# Mutations in a minibinder against Arabidopsis pyridoxal reductase

The target was chloroplastic pyridoxal reductase (PLR1) from Arabidopsis thaliana.

Target sequence: CSNNTSNITTFKPLKLPLFWPWQKVKMGPLSVSPMGFGTWAWGNQLLWGYQTSMDDQLQQAFELALENGINLFDTADSYGTGRLNGQSERLLGKFIKESQGLKGKQNEVVVATKFAAYPWRLTSGQFVNACRASLDRLQIDQLGIGQLHWSTASYAPLQELVLWDGLVQMYEKGLVRAVGVSNYGPQQLVKIHDYLKTRGVPLCSAQVQFSLLSMGKEQLEIKSICDELGIRLISYSPLGLGMLTGKYSSSKLPTGPRSLLFRQILPGLEPLLLALSEIAKKRGKTMPQVAINWCICKGTVPIPGIKSVRHVEDNLGALGWKLTNDEQLQLEYAAKESPKSMIQNIFQTR

Starting binder: MKIRVEIRVESDDPEVLRYIALLIKWLVEEISKKYGVKVEVEIEERDGELRIRVEIEGDNPEALEKALEELLFRIMYLALQLGAEVEIRIERE

Structure prediction before any mutation:
């Protein structure tokens, strides 16, 4: 007699999980997991402690994310420092190519990269060539999303029109499936949306700093405009460079330059950190999982970083459940009562 | 009161280093105006490295600390965005 005496006495309908990875969300013409992963730590030695000896673990972390239904990975042509310039894209491309689970299906991963709005990128052809260089480093024929990394409207508005035309050309040439922008404020976001719409180019995403530490009036206005225009907001730094993890305190600071920032800011976050801790304990979750889940609850797609297998395991625990409305309000109230918050990227426009 | 900040930035691309130098000059001017503090900046470029010395001075300790916070936030995100290595040292008087 087999040990299979457990009868499934009732087949209950599968509970529809609120944020399971297979419950993809729309991002223009794309379908993406409700959370993605960012690769800004890949090749950043001082701020994030990257060493090439970590590449095998990063590859294992990538495979774990993929096996758990994550299909969105965000990188940039500027990621990687010193001799590691472009390393983030090269590593992502290597991991995609070497993945046994993706054999023959590499295009099912949605690769989002960003092209720096450097002042020497002055023609649409130069911007298209930046995309081709990214494709070469990634070893793929087409991006899911090609993103302008920041607006030049504040200091070089004529350059910006050239870069927008570059995005149109990337799409028309089949180099990207869709386009996005990063660090765009409300007014500039409407302008590029209208520009691309008249040219039949899907603006699928806007990427900004959005978290319990970065949810002020302007960030909420960006979110509202994204909702109105059918643009998916991608939340970067959902954990506030690590401040929302519960891992650090005034007596236990991160190594490197972040320690200076954490010393200045972390003590002012006590109301928010307590609320995060209380909800995490009540739900049997970690503070990062609560913070990331909150971003998803707001209708954004957060992209926490991949730094290790353990970090990916923890971040995946942000999926498959949903904060109650009361828990969301508790966190938002605590965030507003905290005297400290993240300051926006220098490039974010109005 | 006076706060000194030494920032070291590394990049293989001298154009990126020059761009960062310009952005930091712009940033310190914005901080000076925003918080009503006096800011002096010296920038020195060598092969692959930028050395930036910022001195923030004023009579209001709260204004000085807010200026420092904004400087730190903006530099961190600038380094992330442009793929630059950054090292920062702070001295208070």
């Amino acid at each position: 007699c087999s040990n299979n005496t457990s009868n499934i006495t009732t087949f209950k309908p599968l509970k529809l999980p609120l944020f399971w990875p297979w419950q993809k969300v729309k991002m223009g013409p794309l379908s993406v997991s409700p959370m993605g992963f960012g690769t800004w730590a890949w090749g950043n030695q001082l701020l994030w402690g990257y060493q090439t000896s970590m590449d095998d673990q990063l590859q294992q972390a990538f495979e774990l994310a993929l096996e758990n239904g994550i299909n969105l990975f965000d990188t940039a042509d500027s990621y990687g420092t010193g001799r590691l310039n472009g390393q983030s894209e090269r590593l992502l491309g290597k991991f995609i190519k070497e993945s046994q689970g993706l054999k023959g299906k590499q295009n099912e991963v949605v690769v989002a990269t960003k092209f720096a709005a450097y002042p020497w990128r002055l023609t649409s052809g130069q911007f298209v060539n930046a995309c081709r260089a990214s494709l070469d480093r990634l070893q793929i024929d087409q991006l899911g999303i090609g993103q302008l990394h920041w607006s030049t409207a504040s200091y070089a508005p004529l350059q910006e029109l050239v870069l927008w035309d570059g995005l149109v050309q990337m799409y028309e040439k089949g180099l990207v499936r869709a386009v996005g922008v990063s660090n765009y404020g409300p007014q500039q976001l409407v302008k590029i949306h209208d520009y691309l719409k008249t040219r039949g180019v899907p603006l699928c995403s806007a990427q900004v700093q959005f978290s319990l530490l970065s949810m002020g009036k302007e960030q909420l206005e960006i979110k509202s405009i994204c909702d109105e225009l059918g643009i998916r907001l991608i939340s970067y730094s959902p954990l506030g460079l690590g401040m929302l993890t519960g891992k650090y305190s005034s007596s236990k600071l991160p190594t490197g330059p972040r320690s200076l920032l954490f010393r200045q800011i972390l003590p002012g976050l006590e109301p928010l950190l307590l609320a995060l801790s209380e909800i995490a304990k009540k739900r049997g979750k970690t503070m990062p999982q609560v913070a990331i889940n909150w971003c998803i609850c707001k209708g954004t797609v957060p992209i926490p970083g991949i730094k290790s297998v353990r970090h990916v395991e923890d971040n995946l625990g942000a999926l498959g459940w949903k904060l109650t409305n009361d828990e969301q309000l508790q966190l938002e109230y605590a965030a507003k009562e905290s005297p400290k918050s993240m300051i926006q990227n220098i490039f974010q426009t109005r | 009161m006076k706060i000194r900040v030494e920032i070291r930035v590394e990049s293989d691309d001298p154009e990126v280093l020059r761009y960062i130098a310009l952005l930091i000059k712009w940033l310190v001017e914005e901080i000076s105006k925003k918080y009503g503090v006096k800011v002096e900046v010296e920038i020195e470029e060598r092969d692959g490295e930028l050395r930036i010395r910022v001195e923030i001075e004023g009579d209001n300790p709260e204004a000085l600390e807010k200026a420092l916070e904004e400087l730190l936030f903006r530099i961190m995100y600038l380094a992330l965005q442009l793929g630059a290595e950054v090292e920062i040292r702070i001295e208070r008087e």

None of these binders was made or assayed; all structures and outcomes are computed predictions.

## Helix 2 and the target's polar site around His149

The first variant, Leu78→Phe with Gln81→Glu in the binder's second helix, was predicted to destabilize the complex relative to the start. Leu78 had rested on target Phe347, whereas Phe78 met Ile346. Glu81 gained a hydrogen bond to target His149 but lost the glutamine's bond to Asn345 and its contact with Phe347. The bulkier ring may have kept the glutamate from seating fully.

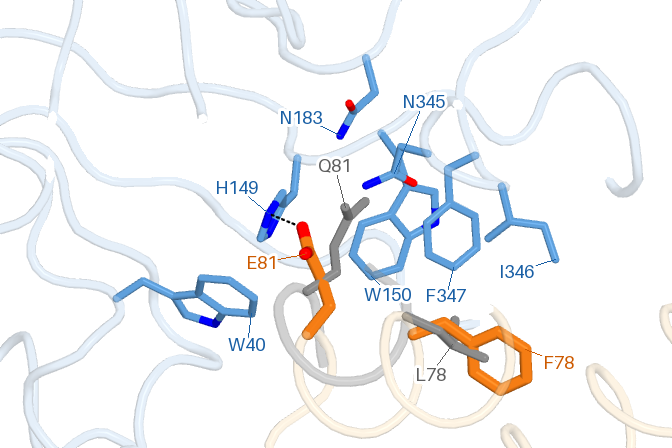
Leu78→Phe and Gln81→Glu (old side chains gray, new orange) beside target His149, Asn345, Ile346 and Phe347 (blue). Here and below, any dashes link polar atoms that lie close in one sampled model; the discussion ignores those that don't recur across predictions.

Pairing Tyr77→Phe with Gln81→Glu left predicted affinity about unchanged. Without its hydroxyl, residue 77 lost hydrogen bonds to target Gln209 and Ser237, though the ring stayed against Leu241 and Met342. Glu81 bonded to target His149, Asn183 and Asn345, perhaps offsetting that loss.

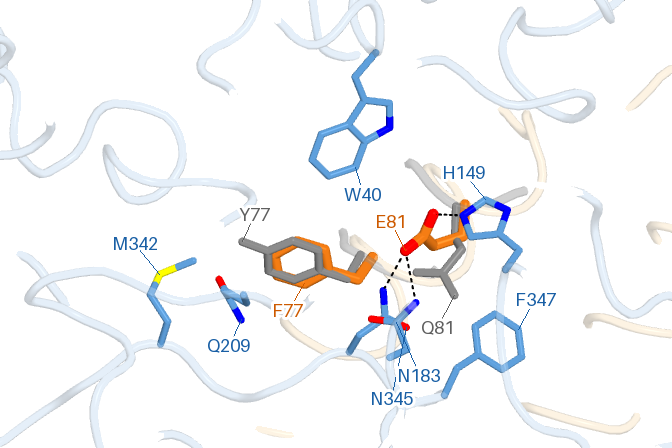
Tyr77→Phe and Gln81→Glu near target His149, Asn183, Gln209 and Met342.

Leu72→Met with Gln81→Glu scored level with the start, which remained the best design so far. Glu81 again bonded to target His149, Asn183 and Asn345. Earlier in the helix, Leu72 had touched target Leu260 and Leu261, while methionine reached only Leu260.

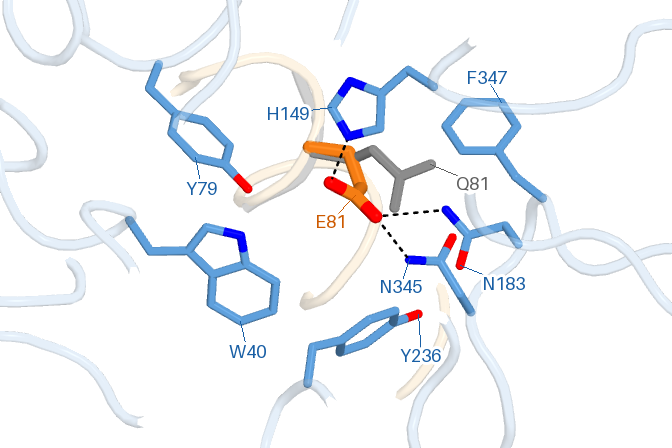
Gln81→Glu among target His149, Asn183, Asn345 and Phe347.

Phe73→Tyr with Gln81→Glu was expected to enhance affinity, and both mutations were carried forward. The ring at 73 left target Ile265 but added hydrogen bonds to Gln209 and the backbone of Ile343. Glu81 formed the same polar network, which suits a carboxylate's capacity to accept hydrogen bonds. Either mutation, or both, could have supplied the gain.

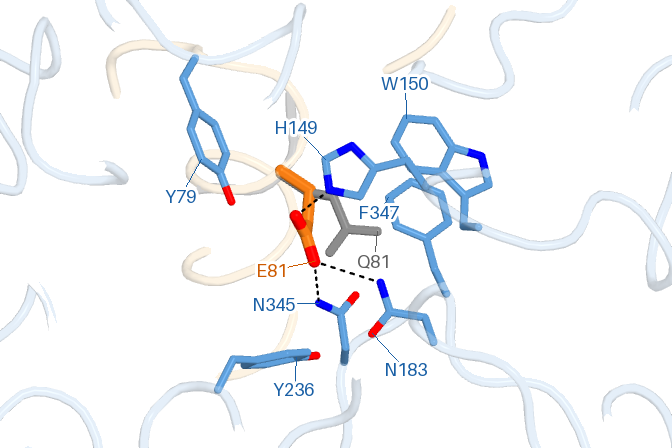
Gln81→Glu with target His149, Trp150, Asn183 and Asn345.

## Position 73 and the target's Lys340–Ile343 stretch

Ser11→Thr with Tyr73→Phe was, by the model, about as likely to bind as the best design so far. Ser11, in a binder loop, had no stable partner, and threonine only grazed target Gly82. Phe73 gave up the hydroxyl's hydrogen bonds and regained target Ile265, suggesting that nonpolar packing could replace them.

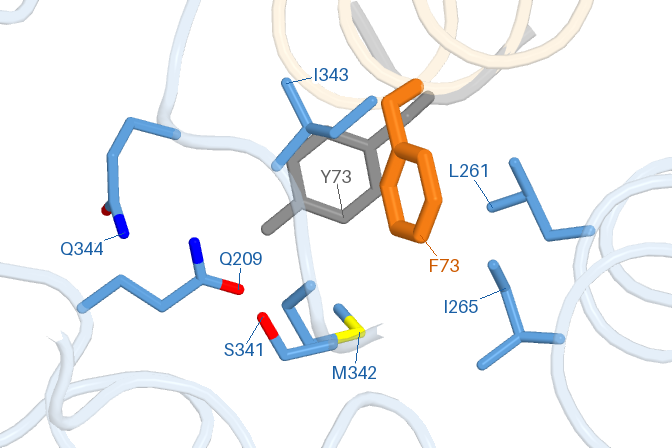
Tyr73→Phe near target Gln209, Leu261, Ile265 and Ile343.

Lys66→Ala with Tyr73→Phe made little difference to predicted stability. Neither lysine nor alanine at this helix 2 position held a lasting contact, and Phe73 again lay against target Leu261, Ile265, Met342 and Ile343.

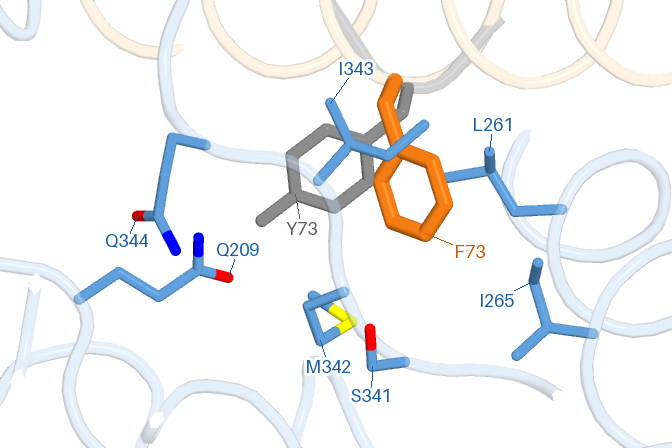
Tyr73→Phe beside target Leu261, Ile265, Met342 and Ile343.

Combining Leu23→Ile in helix 1 with Tyr73→Phe probably made binding less likely, by the model. Both isomers at 23 touched target Phe347, but binder Tyr19 lost target Trp150 and binder Met76 lost target Arg258. The β-branched isoleucine may have fitted the helix less comfortably.

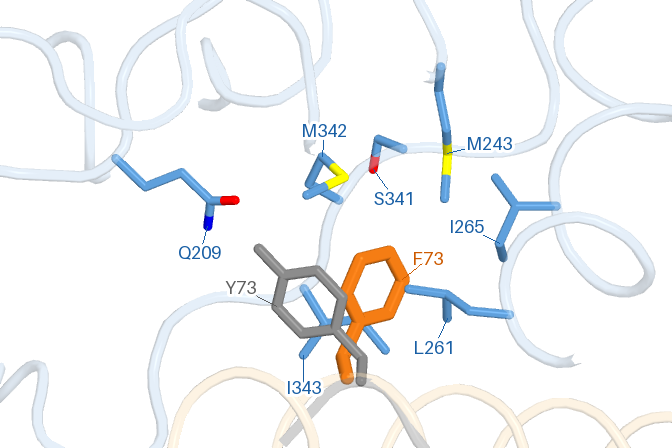
Tyr73→Phe with target Gln209, Met243, Leu261 and Met342.

Glu69→Gln with Tyr73→Phe scored below the best design so far. In helix 2, Glu69 had formed a salt bridge with target Lys340. The neutral glutamine stayed on target Ile265 and reached Ile343 but left the lysine. Loss of the charge was a plausible cause, although the bridge had also vanished without evident cost in the Thr11 variant.

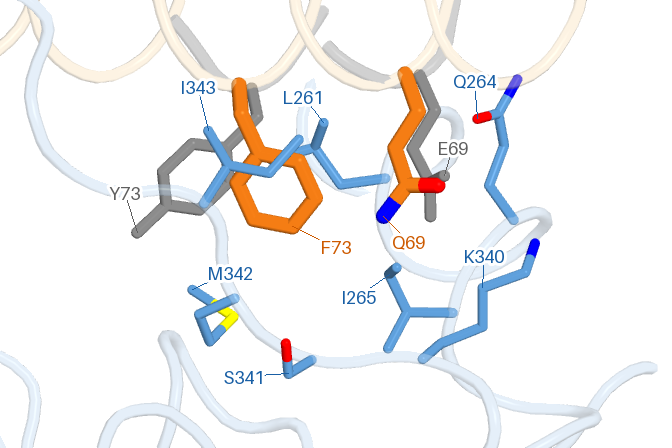
Glu69→Gln and Tyr73→Phe near target Ile265, Lys340 and Ile343.

Glu70→Met with Tyr73→Phe was predicted to stabilize the complex, and this variant became the best design so far. Both side chains at helix 2 position 70 lay on target Ile343, a nonpolar surface that should suit methionine better than a carboxylate. Binder Glu69, Leu72 and Tyr77 also gained contacts with target Gln264, Leu261 and Met342, respectively. Earlier Phe73 variants had brought no gain, which pointed toward Met70 without isolating it.

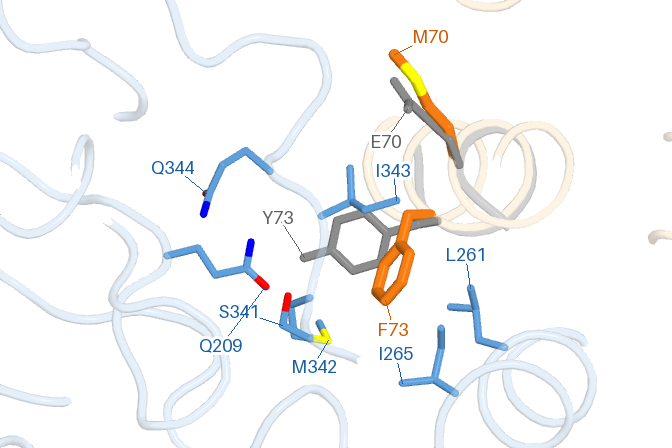
Glu70→Met and Tyr73→Phe beside target Leu261, Met342 and Ile343.

## The two ends of the helix 2 contact surface

Met70→Glu with Leu82→Phe was far less likely to bind, by the model. Met70 had covered target Ile343, and Leu82 had fitted against target Tyr118 and Trp150. The variant could not be placed reliably, so its contacts were unknown. Crowding by the phenyl ring may have compounded the loss of methionine.

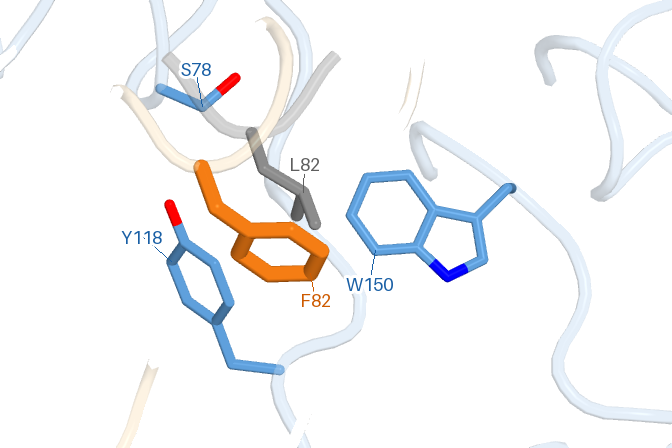
Leu82→Phe with target Ser78, Tyr118 and Trp150.

Lys66→Leu with Met70→Glu was expected to reduce affinity sharply. Lys66 had made no persistent contact, and leucine merely brushed target Lys340. Glu70 still touched target Ile343, while binder Glu69 lost target Gln264 and binder Val86 lost target Leu47. Returning a charge to a nonpolar patch may have contributed, but these modest shifts did not explain so large a drop.

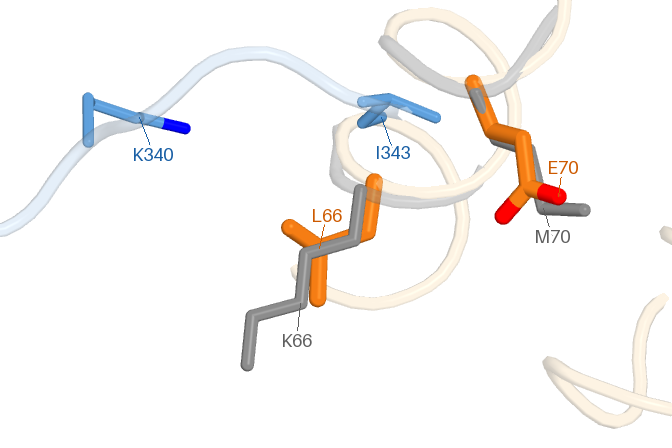
Lys66→Leu and Met70→Glu beside target Lys340 and Ile343.

## The target's Trp40–Trp48 loop

Leu80→Ile in helix 2 with Glu85→Asp in strand 4 scored slightly above the best design so far, and both were kept. Residue 80 retained target Trp40 and Leu47 but released Trp48. The shorter acid at 85 lost target Gln45 while preserving hydrogen bonds to Thr81 and the Leu46 backbone. No new contact accounted for the small gain.

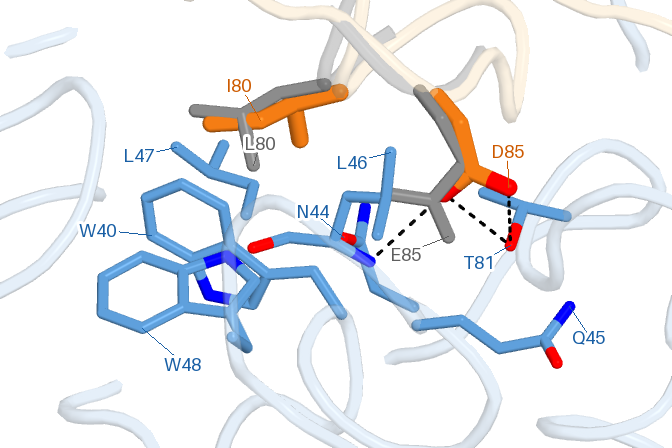
Leu80→Ile and Glu85→Asp near target Trp40, Leu46, Leu47 and Thr81.

## Helix 1 and position 76

Val16→Leu, alone in helix 1, was predicted to leave stability essentially unchanged. Valine had touched target Tyr118 and Trp120, whereas leucine kept only Tyr118. A new salt bridge from binder Asp12 to target Arg83 may have compensated.

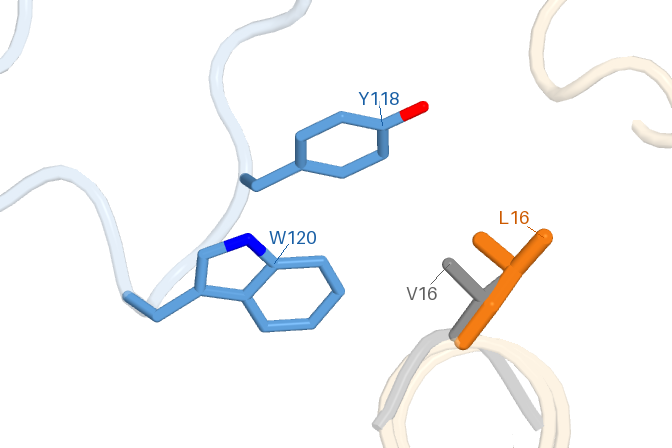
Val16→Leu beside target Tyr118 and Trp120.

Glu15→Arg and Leu22→Met in helix 1, together with Met76→Phe in helix 2, scored about even with the best design so far and were not retained. Residue 15 lay on target Trp120 with either charge, and Met22 reached target Tyr155 where leucine had lacked a partner. Phe76 kept the methionine's contacts with target Pro257, Arg258 and Leu261 and added Leu47 and Leu241. Binder Val16 and Leu72, however, lost target Tyr118 and Leu261, respectively, possibly cancelling the extra packing.

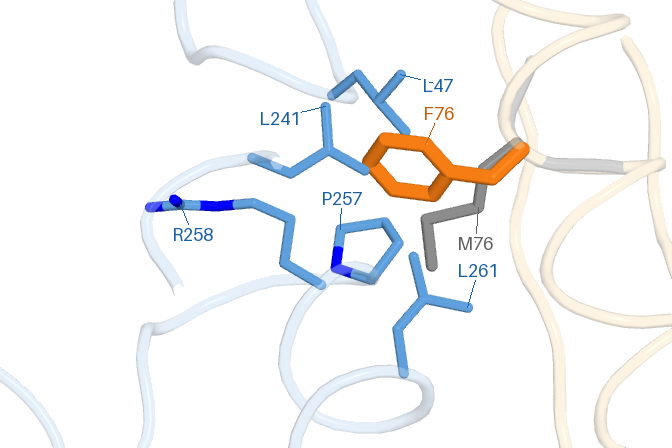
Met76→Phe among target Leu47, Leu241, Pro257, Arg258 and Leu261.

## The whole interface

The best design overall carried Glu70→Met, Leu80→Ile, Gln81→Glu and Glu85→Asp. It scored far above the start, and its interface was modelled with confidence.

Final binder: MKIRVEIRVESDDPEVLRYIALLIKWLVEEISKKYGVKVEVEIEERDGELRIRVEIEGDNPEALEKALEMLLFRIMYLAIELGADVEIRIERE

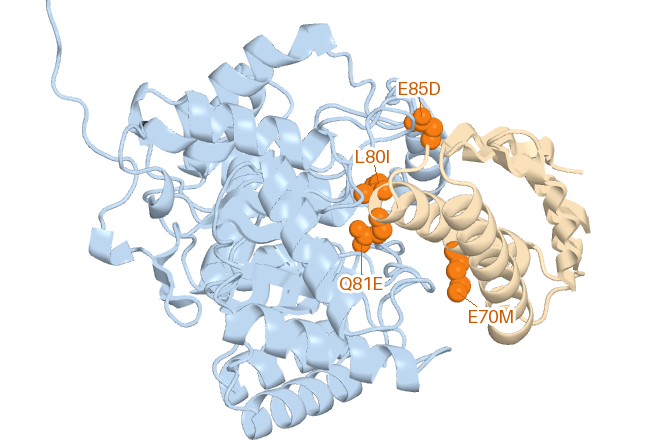
The final complex, with the target pale blue, the binder pale orange and side chains that differ from the start as orange spheres.

The predictions favored an interface carried by binder helix 2, with methionine at 70 on target Ile343, phenylalanine or tyrosine at 73 beside target Leu261 and Met342, and aliphatic side chains at 78, 80 and 82. Among polar contacts, they favored Glu69 near target Lys340 and Glu81 bonded to target His149, Asn183 and Asn345, although Glu81 was never tested alone. Binder Tyr77 reached target Gln209 and Ser237, an acid at 85 held the target's Leu46 backbone and Thr81, and helix 1 covered target Tyr118, Trp120 and Trp150.

The predictions argued against phenylalanine at 78 or 82, glutamine at 69, a return to glutamate at 70 (including alongside leucine at 66) and, less certainly, isoleucine at 23. Each of these cautions came from paired mutations, so the individual effects remain inferences.